The target was translation initiation factor IF-3 from Actinomycetota, possibly a single domain of it; in bacteria, IF-3 helps start protein synthesis. The binder was a minibinder of 65 residues. Each effect on binding described here is a computational call, resting on how a structure prediction model judged the modelled interface, and nothing was measured.

Target sequence: MPVPRRFDRRPPERDLTRINERIRVPEVRLIGDDGNQVGVVKTAEALEYAQERDLDLVEVAPEARPPVVRVLDYSKYKYEQEQKAKAARKHQQNIVIREIKFRPKIAQGDYNTKKGHVVRFLKHRDKVKITIMFRGREVTHPERGEMILQRLADELAELAVVEQRPLQDGRNMTMMLAPSRALMSDGTDPAGDGTATTPGGSPGEGAVAVADANGDPNNSSG

Starting design: DNYEFEFIVQFPSKEIMDEFLRLFEYYMGQYGIYARIIGEKEIRVGNDDEELAELAVDFVHEFNQ

Co-folded model of the target and the binder:
């Protein structure tokens, strides 16, 4: 059974939208600025229609026959679409919650190994659900689980916030960690534009990568 | 079921979860990665092979953006 490689990503769609003089087909289906269908017209007539209204002629369905065009303010439309896309990304991201299990009597070596995994998950911008698994009479000593979870929260305070405090549920005690806002915004300028962007990044390797323009700052394959 | 490497995915809506599950089956179905709906907008994903579990996590991140 072959180990799958990363599946093909859908490439980000570049703005290949034809507007105004870039629409070279001879006829188009014109939708007016009020949303009414004007009909099939010559492209020159559609362009004149847009110019009379001080608007843009925008090809919205290039694969239709004839292609469909709309009359609108393209700069405003693009801006609104970008704002909608930003809001949708913020509200529509799927959240991964990694799980990791501890015993109340965990050896220091095993603790360190599992803590390393939690760090890796948080840096991958995933939430982490940490579960203390009690067996037998261990359930009579919940404070031992709480100590482990509190230790982990304290040690990872710069990388994580405690989203859910330790909660006993039967034979399990769980805590939820979320990546800190600092970690979520690391390597990007989330709101500021005048702030220096030199927090430890190497500029020599990234000059072209900044121009990579996919909005994915961690795509470093060269 | 009980897998060595498990994680949960929470979706913004049921519609997005249903779309995700169709694409997951299409691209990842050949690998036998366990996926089960555990809530209205929530699934559990698991596999005993760490590389396959990590690939599933990568698929979720690709689906986001």
């Amino acid at each position: 059974m072959p180990v799958p490689r990363r599946f093909d990503r859908r490439p980000p769609e570049r703005d290949l939208t034809r507007i105004n003089e870039r629409i070279r087909v001879p006829e188009v289906r014109l939708i007016g600025d009020d949303g009414n269908q004007v009909g099939v017209v010559k492209t020159a007539e559609a362009l004149e229609y847009a110019q009379e209204r001080d608007l843009d002629l925008v090809e919205v369905a290039p694969e239709a026959r004839p292609p469909v065009v709309r009359v609108l303010d393209y700069s405003k439309y693009k801006y609104e679409q970008e704002q909608k896309a930003k809001a949708a990304r913020k509200h529509q991201q799927n959240i991964v919650i990694r799980e990791i299990k501890f015993r109340p009597k965990i050896a220091q070596g095993d603790y360190n190994t599992k803590k390393g995994h939690v760090v890796r998950f948080l840096k991958h911008r995933d939430k982490v659900k940490i579960t203390i698994m009690f067996r037998g009479r261990e359930v009579t000593h919940p404070e031992r689980g709480e100590m482990i979870l509190q230790r982990l929260a304290d040690e990872l305070a710069e990388l994580a916030v405690v989203e859910q405090r330790p909660l006993q549920d039967g034979r399990n005690m769980t805590m939820m960690l979320a990546p800190s806002r600092a970690l979520m915004s690391d390597g990007t300028d989330p709101a500021g534009d005048g702030t220096a962007t030199t927090p430890g990044g190497s500029p020599g390797e990234g000059a072209v990568a900044v121009a990579d323009a996919n909005g994915d700052p961690n795509n470093s394959s060269g | 079921d009980n897998y060595e490497f498990e994680f949960i995915v929470q979706f913004p809506s049921k519609e997005i979860m249903d779309e995700f599950l169709r694409l997951f089956e299409y691209y990842m179905g050949q690998y036998g990665i366990y996926a089960r709906i555990i809530g209205e907008k929530e699934i559990r994903v698991g596999n005993d092979d760490e590389e396959l579990a990590e690939l599933a996590v990568d698929f979720v991140h690709e689906f986001n953006q």

In the predicted complex, the binder's first strand ran alongside the target strand I95–E99, with binder I8 and Q10 pairing backbone to backbone with target I97 and I95. Binder F11 and P12, in the loop that followed, met target N94 and Q92. The binder's second helix lay across the same strand and reached the target's helical residues: E50 and E54 formed salt bridges with R120, E54 formed another with R98, and H61 sat by H124 and D126. Each round below tested one mutation on the working design, meaning the best design so far.

## Round 1: H61K

H61K was predicted to leave the stability of the complex about where it was, so the working design kept H61. This residue is in helix 2, where the histidine rested against target H124 and hydrogen-bonded to D126. The lysine formed a salt bridge with D126 and a hydrogen bond to the backbone of H124. The pose shifted, and E6 gained a salt bridge with K101. Both side chains can answer the acid at D126, which probably explains the small difference.

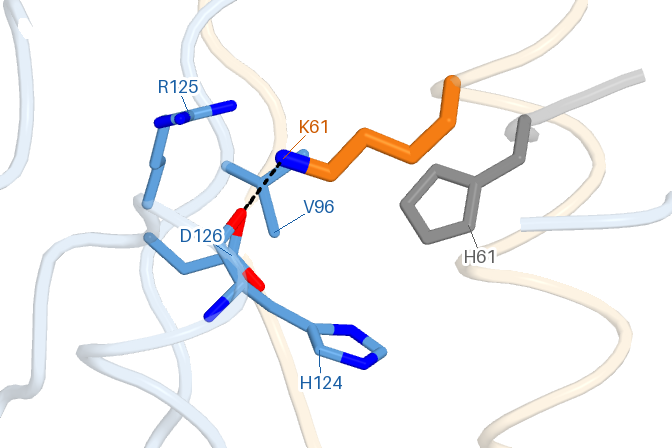
Close-up of H61K, with the old side chain in gray, the new one in orange and target residues V96, H124, R125 and D126 in blue. In every panel, a dashed line is a polar contact in that particular model; some don't hold up in repeat predictions, and the text doesn't count them.

## Round 2: L55D

No clear change in stability was predicted for L55D, and it was not carried forward. L55, in helix 2, had only a marginal contact with target R6. The aspartate lay against target V3 instead, in a slightly different pose that cost H61 its contact with H124. With so little resting on this residue at the start, swapping a greasy side chain for a charged one probably had little to disturb.

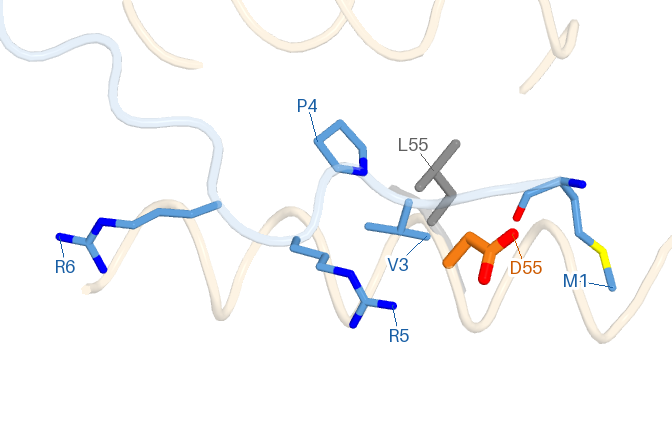
Close-up of L55D with target residues M1, V3, P4, R5 and R6.

## Round 3: H61F

H61F was predicted to destabilize the complex strongly, and H61 stayed. The phenylalanine touched more of the target than histidine had, lying against I97, R120, F121 and H124, but it lost the hydrogen bond to D126. The binder also moved: I8 lost its backbone pairing with I97, and F7 came away from R98. New contacts near the binder's start, including a D1 salt bridge with R135, did not make up for this. A likely reason is that phenylalanine has nothing polar to offer D126.

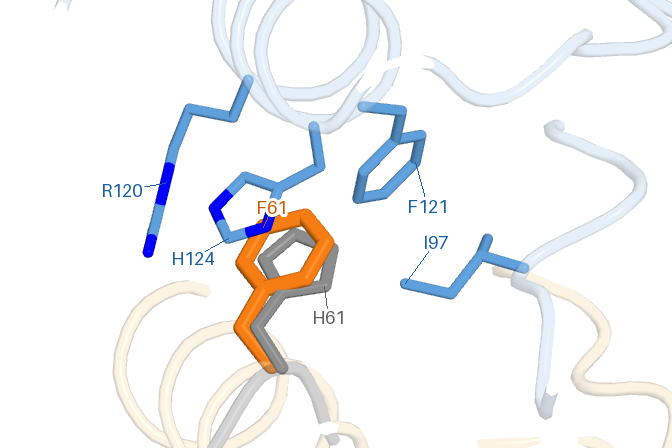
Close-up of H61F, the old binder laid onto the new pose, with target residues I97, R120, F121 and H124.

## Round 4: E50D

This mutation, too, was predicted to be strongly destabilizing, and the working design kept E50. The glutamate, near the start of helix 2, held a salt bridge with target R120. The aspartate made no lasting contact with the target, the pose shifted, and H61 moved off H124. The charge was the same, so the shorter side chain probably fell short of R120.

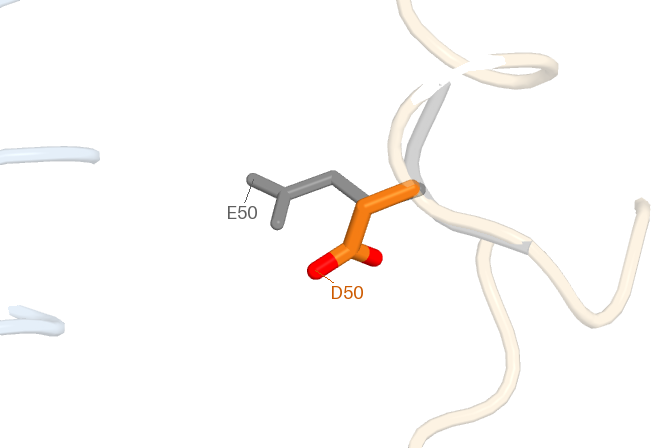
Close-up of E50D, the old binder laid onto the new pose, with no target residue near enough to be drawn.

## Round 5: E54P

E54P was predicted to destabilize the complex severely, and it was dropped. E54, in the middle of helix 2, bridged both R98 and R120. The model could not place the proline variant dependably, so its new contacts cannot be read. Proline has no charge to offer the two arginines and also tends to disrupt helices; either could lie behind the result, and this round cannot separate them.

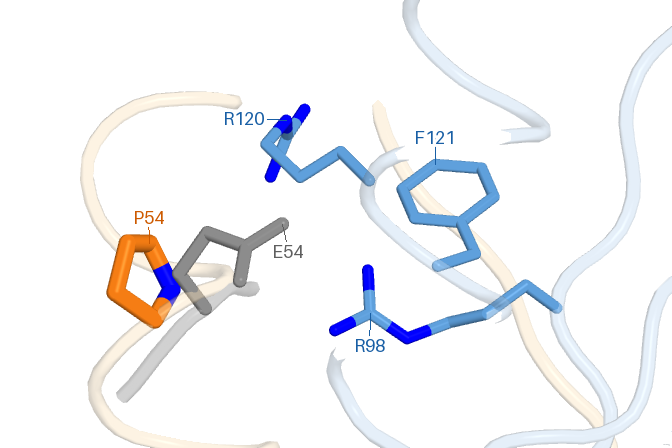
Close-up of E54P, the variant laid onto the earlier design's pose, with target residues R98, R120 and F121.

## Round 6: V60L

V60L was predicted to destabilize the complex, so V60 remained. Valine and leucine both lay against target V96 from helix 2. Around the leucine, however, the pose moved: Q10 lost its contact with I97, and N64 lost its hydrogen bond to the backbone of N94. New links from Y3 and E6 to K101 did not compensate. The larger side chain may simply have been too bulky for this spot.

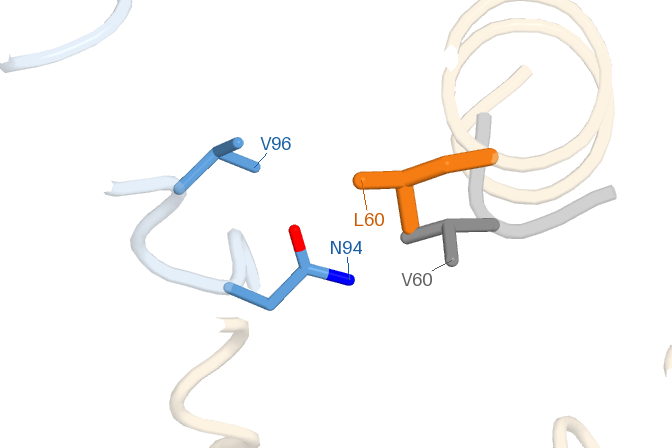
Close-up of V60L with target residues N94 and V96.

## Round 7: E6D

With E6D, the predicted stability hardly moved, and the working design kept E6. This strand 1 residue sat close to target E99, an acid facing an acid. The aspartate gained backbone pairing with E99 and lay against it, yet the two like charges were still close together. That unrelieved repulsion may be why the extra contact brought no clear gain.

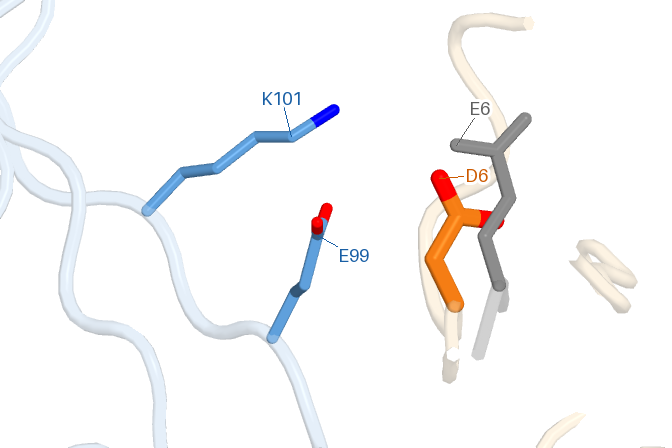
Close-up of E6D with target residues E99 and K101.

## Round 8: N64K

N64K was predicted to make no real difference to stability, and N64 was retained. At the end of helix 2, the asparagine lay against Q93 and N94 and hydrogen-bonded to N94, including its backbone. The lysine only grazed those two residues. Losing these hydrogen bonds would be expected to cost something, and the contacts do not show what offset it.

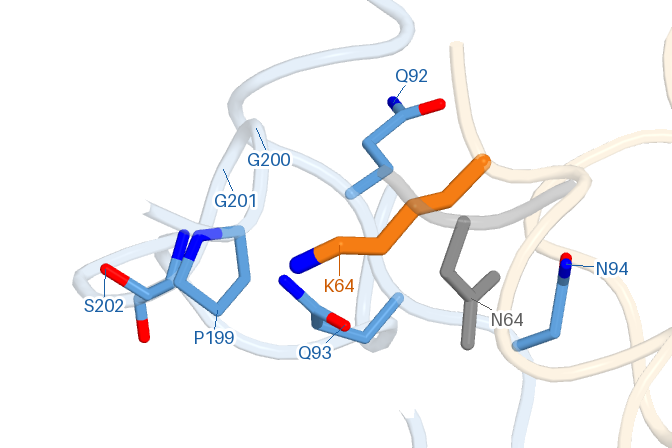
Close-up of N64K, the old binder laid onto the new pose, with target residues Q92, Q93, N94, P199, G200, G201 and S202.

## Round 9: E6R

E6R was predicted to stabilize the complex and became part of the working design. In place of an acid near E99, there was now an arginine that formed a salt bridge with E99, lay against it and paired with it through the backbone. I8 also came to rest against E99. There were costs: R6 sat near K101, another positive charge, and H61 lost its contact with H124 as the pose shifted. Turning repulsion at E99 into attraction is the likeliest reason for the gain.

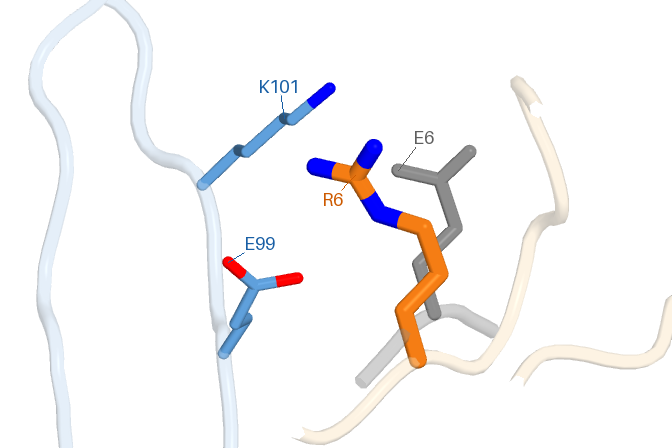
Close-up of E6R with target residues E99 and K101.

## Round 10: A53I

A53I, added to E6R, was predicted to stabilize the complex further, and it was carried forward. Residue 53 is in helix 2, but neither the alanine nor the isoleucine had a lasting contact with the target. The interface therefore does not explain the improvement.

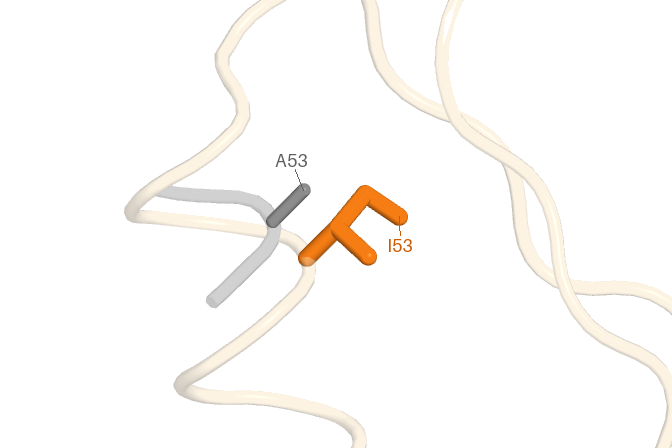
Close-up of A53I, with no target residue near enough to be drawn.

## Round 11: E62D

Predicted stability stayed about level with E62D, and the working design kept E62. In helix 2, the glutamate rested against target P4, while the aspartate rested against target F7. Both acids have the same charge, and one light contact replaced another, which fits the small effect.

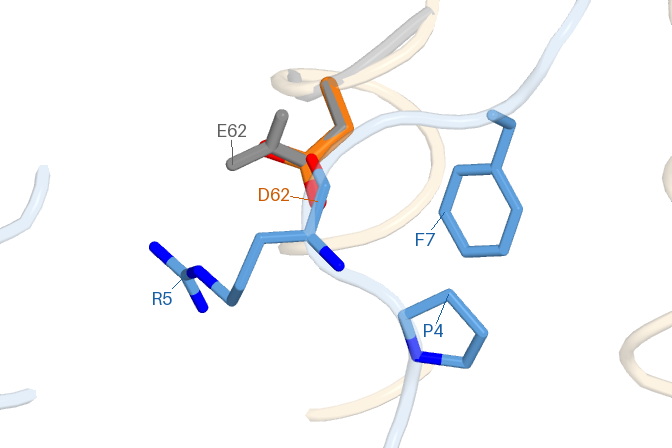
Close-up of E62D, the old binder laid onto the new pose, with target residues P4, R5 and F7.

## Round 12: Y27D

Y27D was predicted to neither stabilize nor destabilize the complex appreciably, and Y27 stayed. From helix 1, the tyrosine lay against target D8 and R9 and hydrogen-bonded to the backbone of R9 and R10. The aspartate gave that up for a salt bridge with R9. Opposite charges attract, so the new bridge may have paid for the lost contacts.

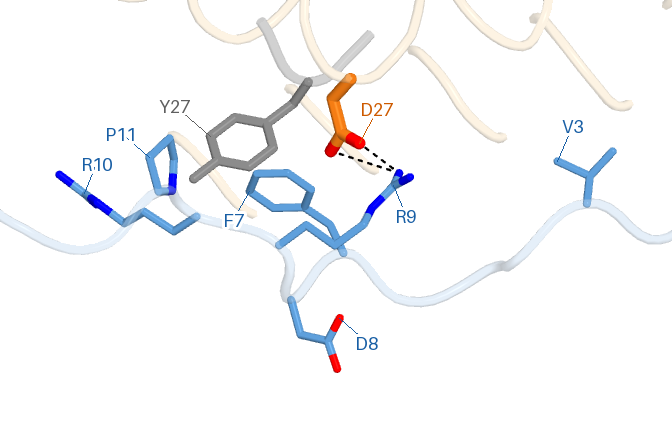
Close-up of Y27D with target residues V3, F7, D8, R9, R10 and P11.

## Round 13: F7D

F7D was predicted to destabilize the complex, and the mutation was discarded. Binder F7, in strand 1, lay against target V96 and R98. The aspartate formed a salt bridge with R98 and a hydrogen bond to the backbone of E99, but left V96. Nearby, R6 lost its backbone pairing with E99. A small charged side chain is probably a poor replacement for a large greasy one beside V96.

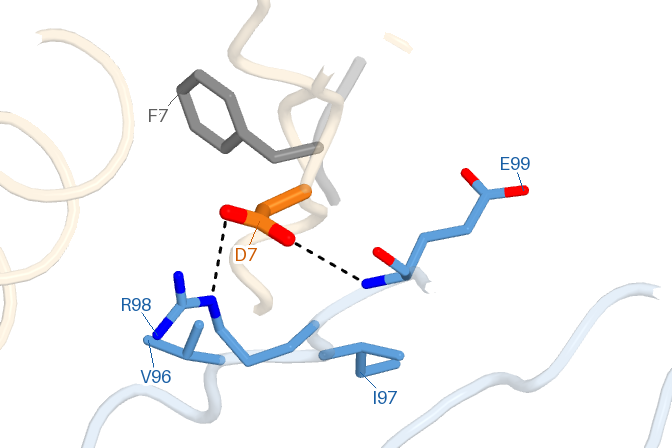
Close-up of F7D with target residues V96, I97, R98 and E99.

## Round 14: F7M

F7M was also predicted to be destabilizing, so F7 remained in the working design. The methionine kept the contact with V96 but lost the one with R98. Since methionine is greasy too, the missing aromatic ring may be what mattered.

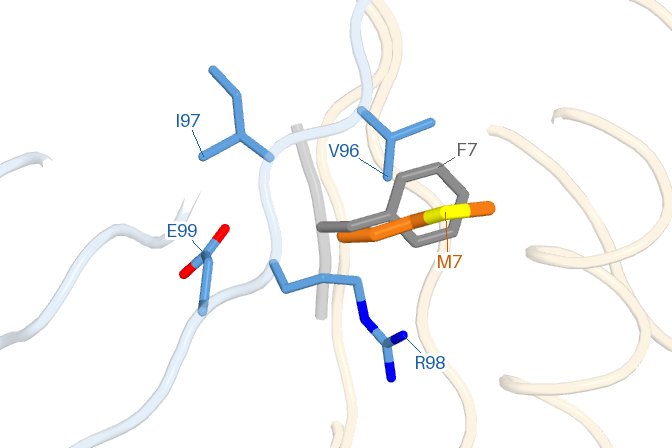
Close-up of F7M with target residues V96, I97, R98 and E99.

## Round 15: Y27T

Little change in stability was predicted for Y27T, and the working design kept its tyrosine. The smaller threonine lost the contacts with D8, R9 and R10 and rested against target F7 instead. Those contacts were apparently worth little in the model's view, though they do not show why.

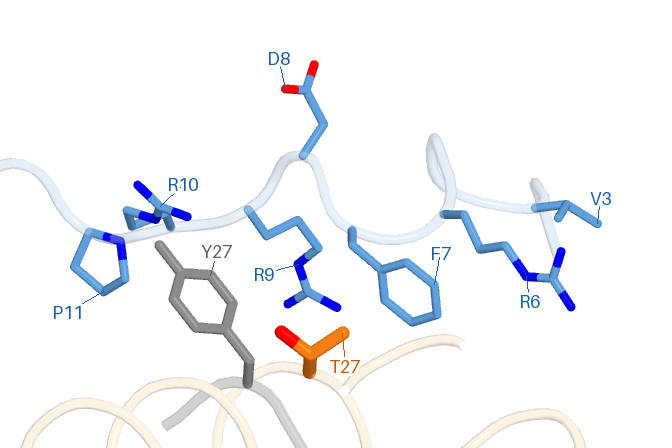
Close-up of Y27T with target residues V3, R6, F7, D8, R9, R10 and P11.

## Round 16: F63Y

F63Y was predicted to stabilize the complex, and it joined E6R and A53I in the working design. The phenylalanine, late in helix 2, lay against target N94; the tyrosine only brushed it. Binder F7 also lost its contact with V96, and N64 no longer lay against N94. With contacts lost and none gained, the interface leaves this improvement unexplained.

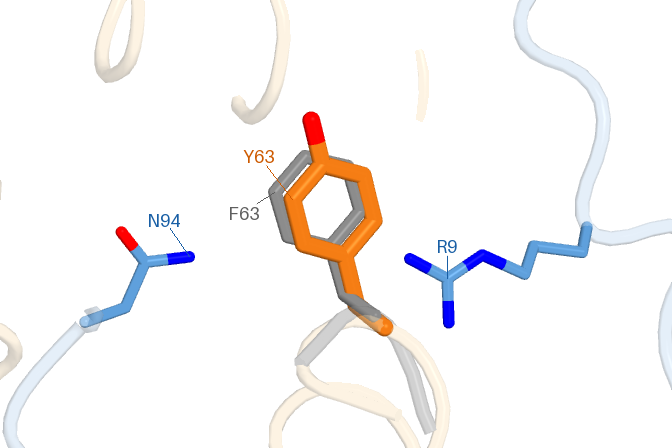
Close-up of F63Y, the old binder laid onto the new pose, with target residues R9 and N94.

## Round 17: R6I

R6I was predicted to destabilize the complex, and R6 was kept. The isoleucine held on to the backbone pairing with E99 but lost the salt bridge. I8 also moved off E99, and E50 lost its salt bridge with R120. Isoleucine has no charge to offer E99, which probably accounts for much of the loss.

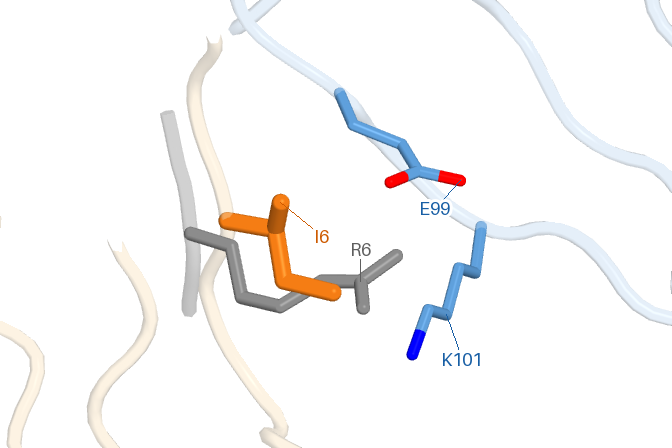
Close-up of R6I with target residues E99 and K101.

## Round 18: L23V

L23V was predicted to leave stability nearly unchanged, so the working design stayed as it was. From helix 1, leucine and valine both rested against target P11. Both are greasy and close in size, which fits the small effect.

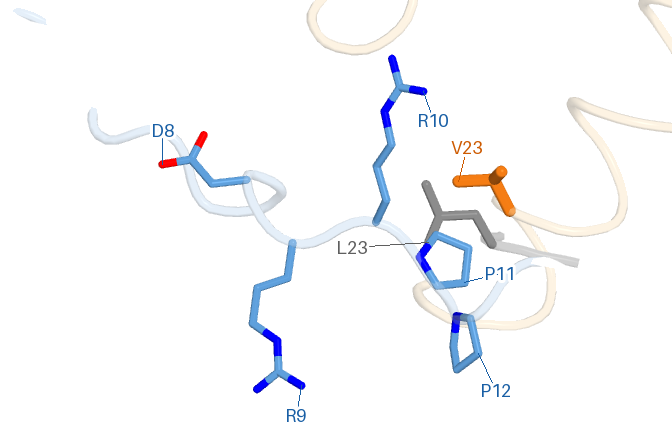
Close-up of L23V with target residues D8, R9, R10, P11 and P12.

## The final design

The best design overall carried E6R, A53I and F63Y, and was predicted to be far more stable in complex with the target than the starting design.

Final design: DNYEFRFIVQFPSKEIMDEFLRLFEYYMGQYGIYARIIGEKEIRVGNDDEELIELAVDFVHEYNQ

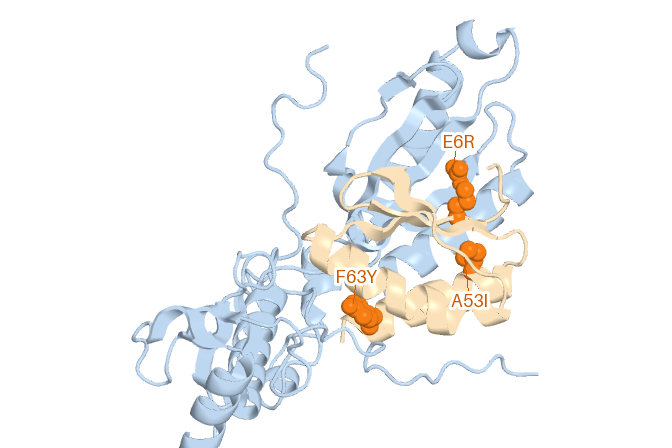
The whole final complex, with the target in pale blue, the binder in pale orange and the side chains that differ from the start as orange spheres.

## What this target wants from a binder

The predictions favor a first strand that pairs with I95–E99 and carries a positive charge at position 6 to meet E99. There, an acid did less well and a greasy side chain lost ground. Position 7 favors phenylalanine beside V96 and R98: neither a charge nor a flexible greasy chain replaced it.

On helix 2, the predictions favor long acids facing R98 and R120. Position 50 seems to need the full length of glutamate. Position 54 probably wants its acid too, but only proline was tried there, so charge and helix shape remain tangled. Valine suits position 60 better than leucine, and position 61 favors a polar or positive side chain that can reach D126.

Positions 23, 27, 55, 62 and 64 tolerated the changes tried. Isoleucine at 53 and tyrosine at 63 were favored for reasons the contacts do not reveal, so they are weaker guides to other designs. What the predictions advise against is an acid facing E99, a phenylalanine at 61, a shortened acid at 50 and a proline within helix 2.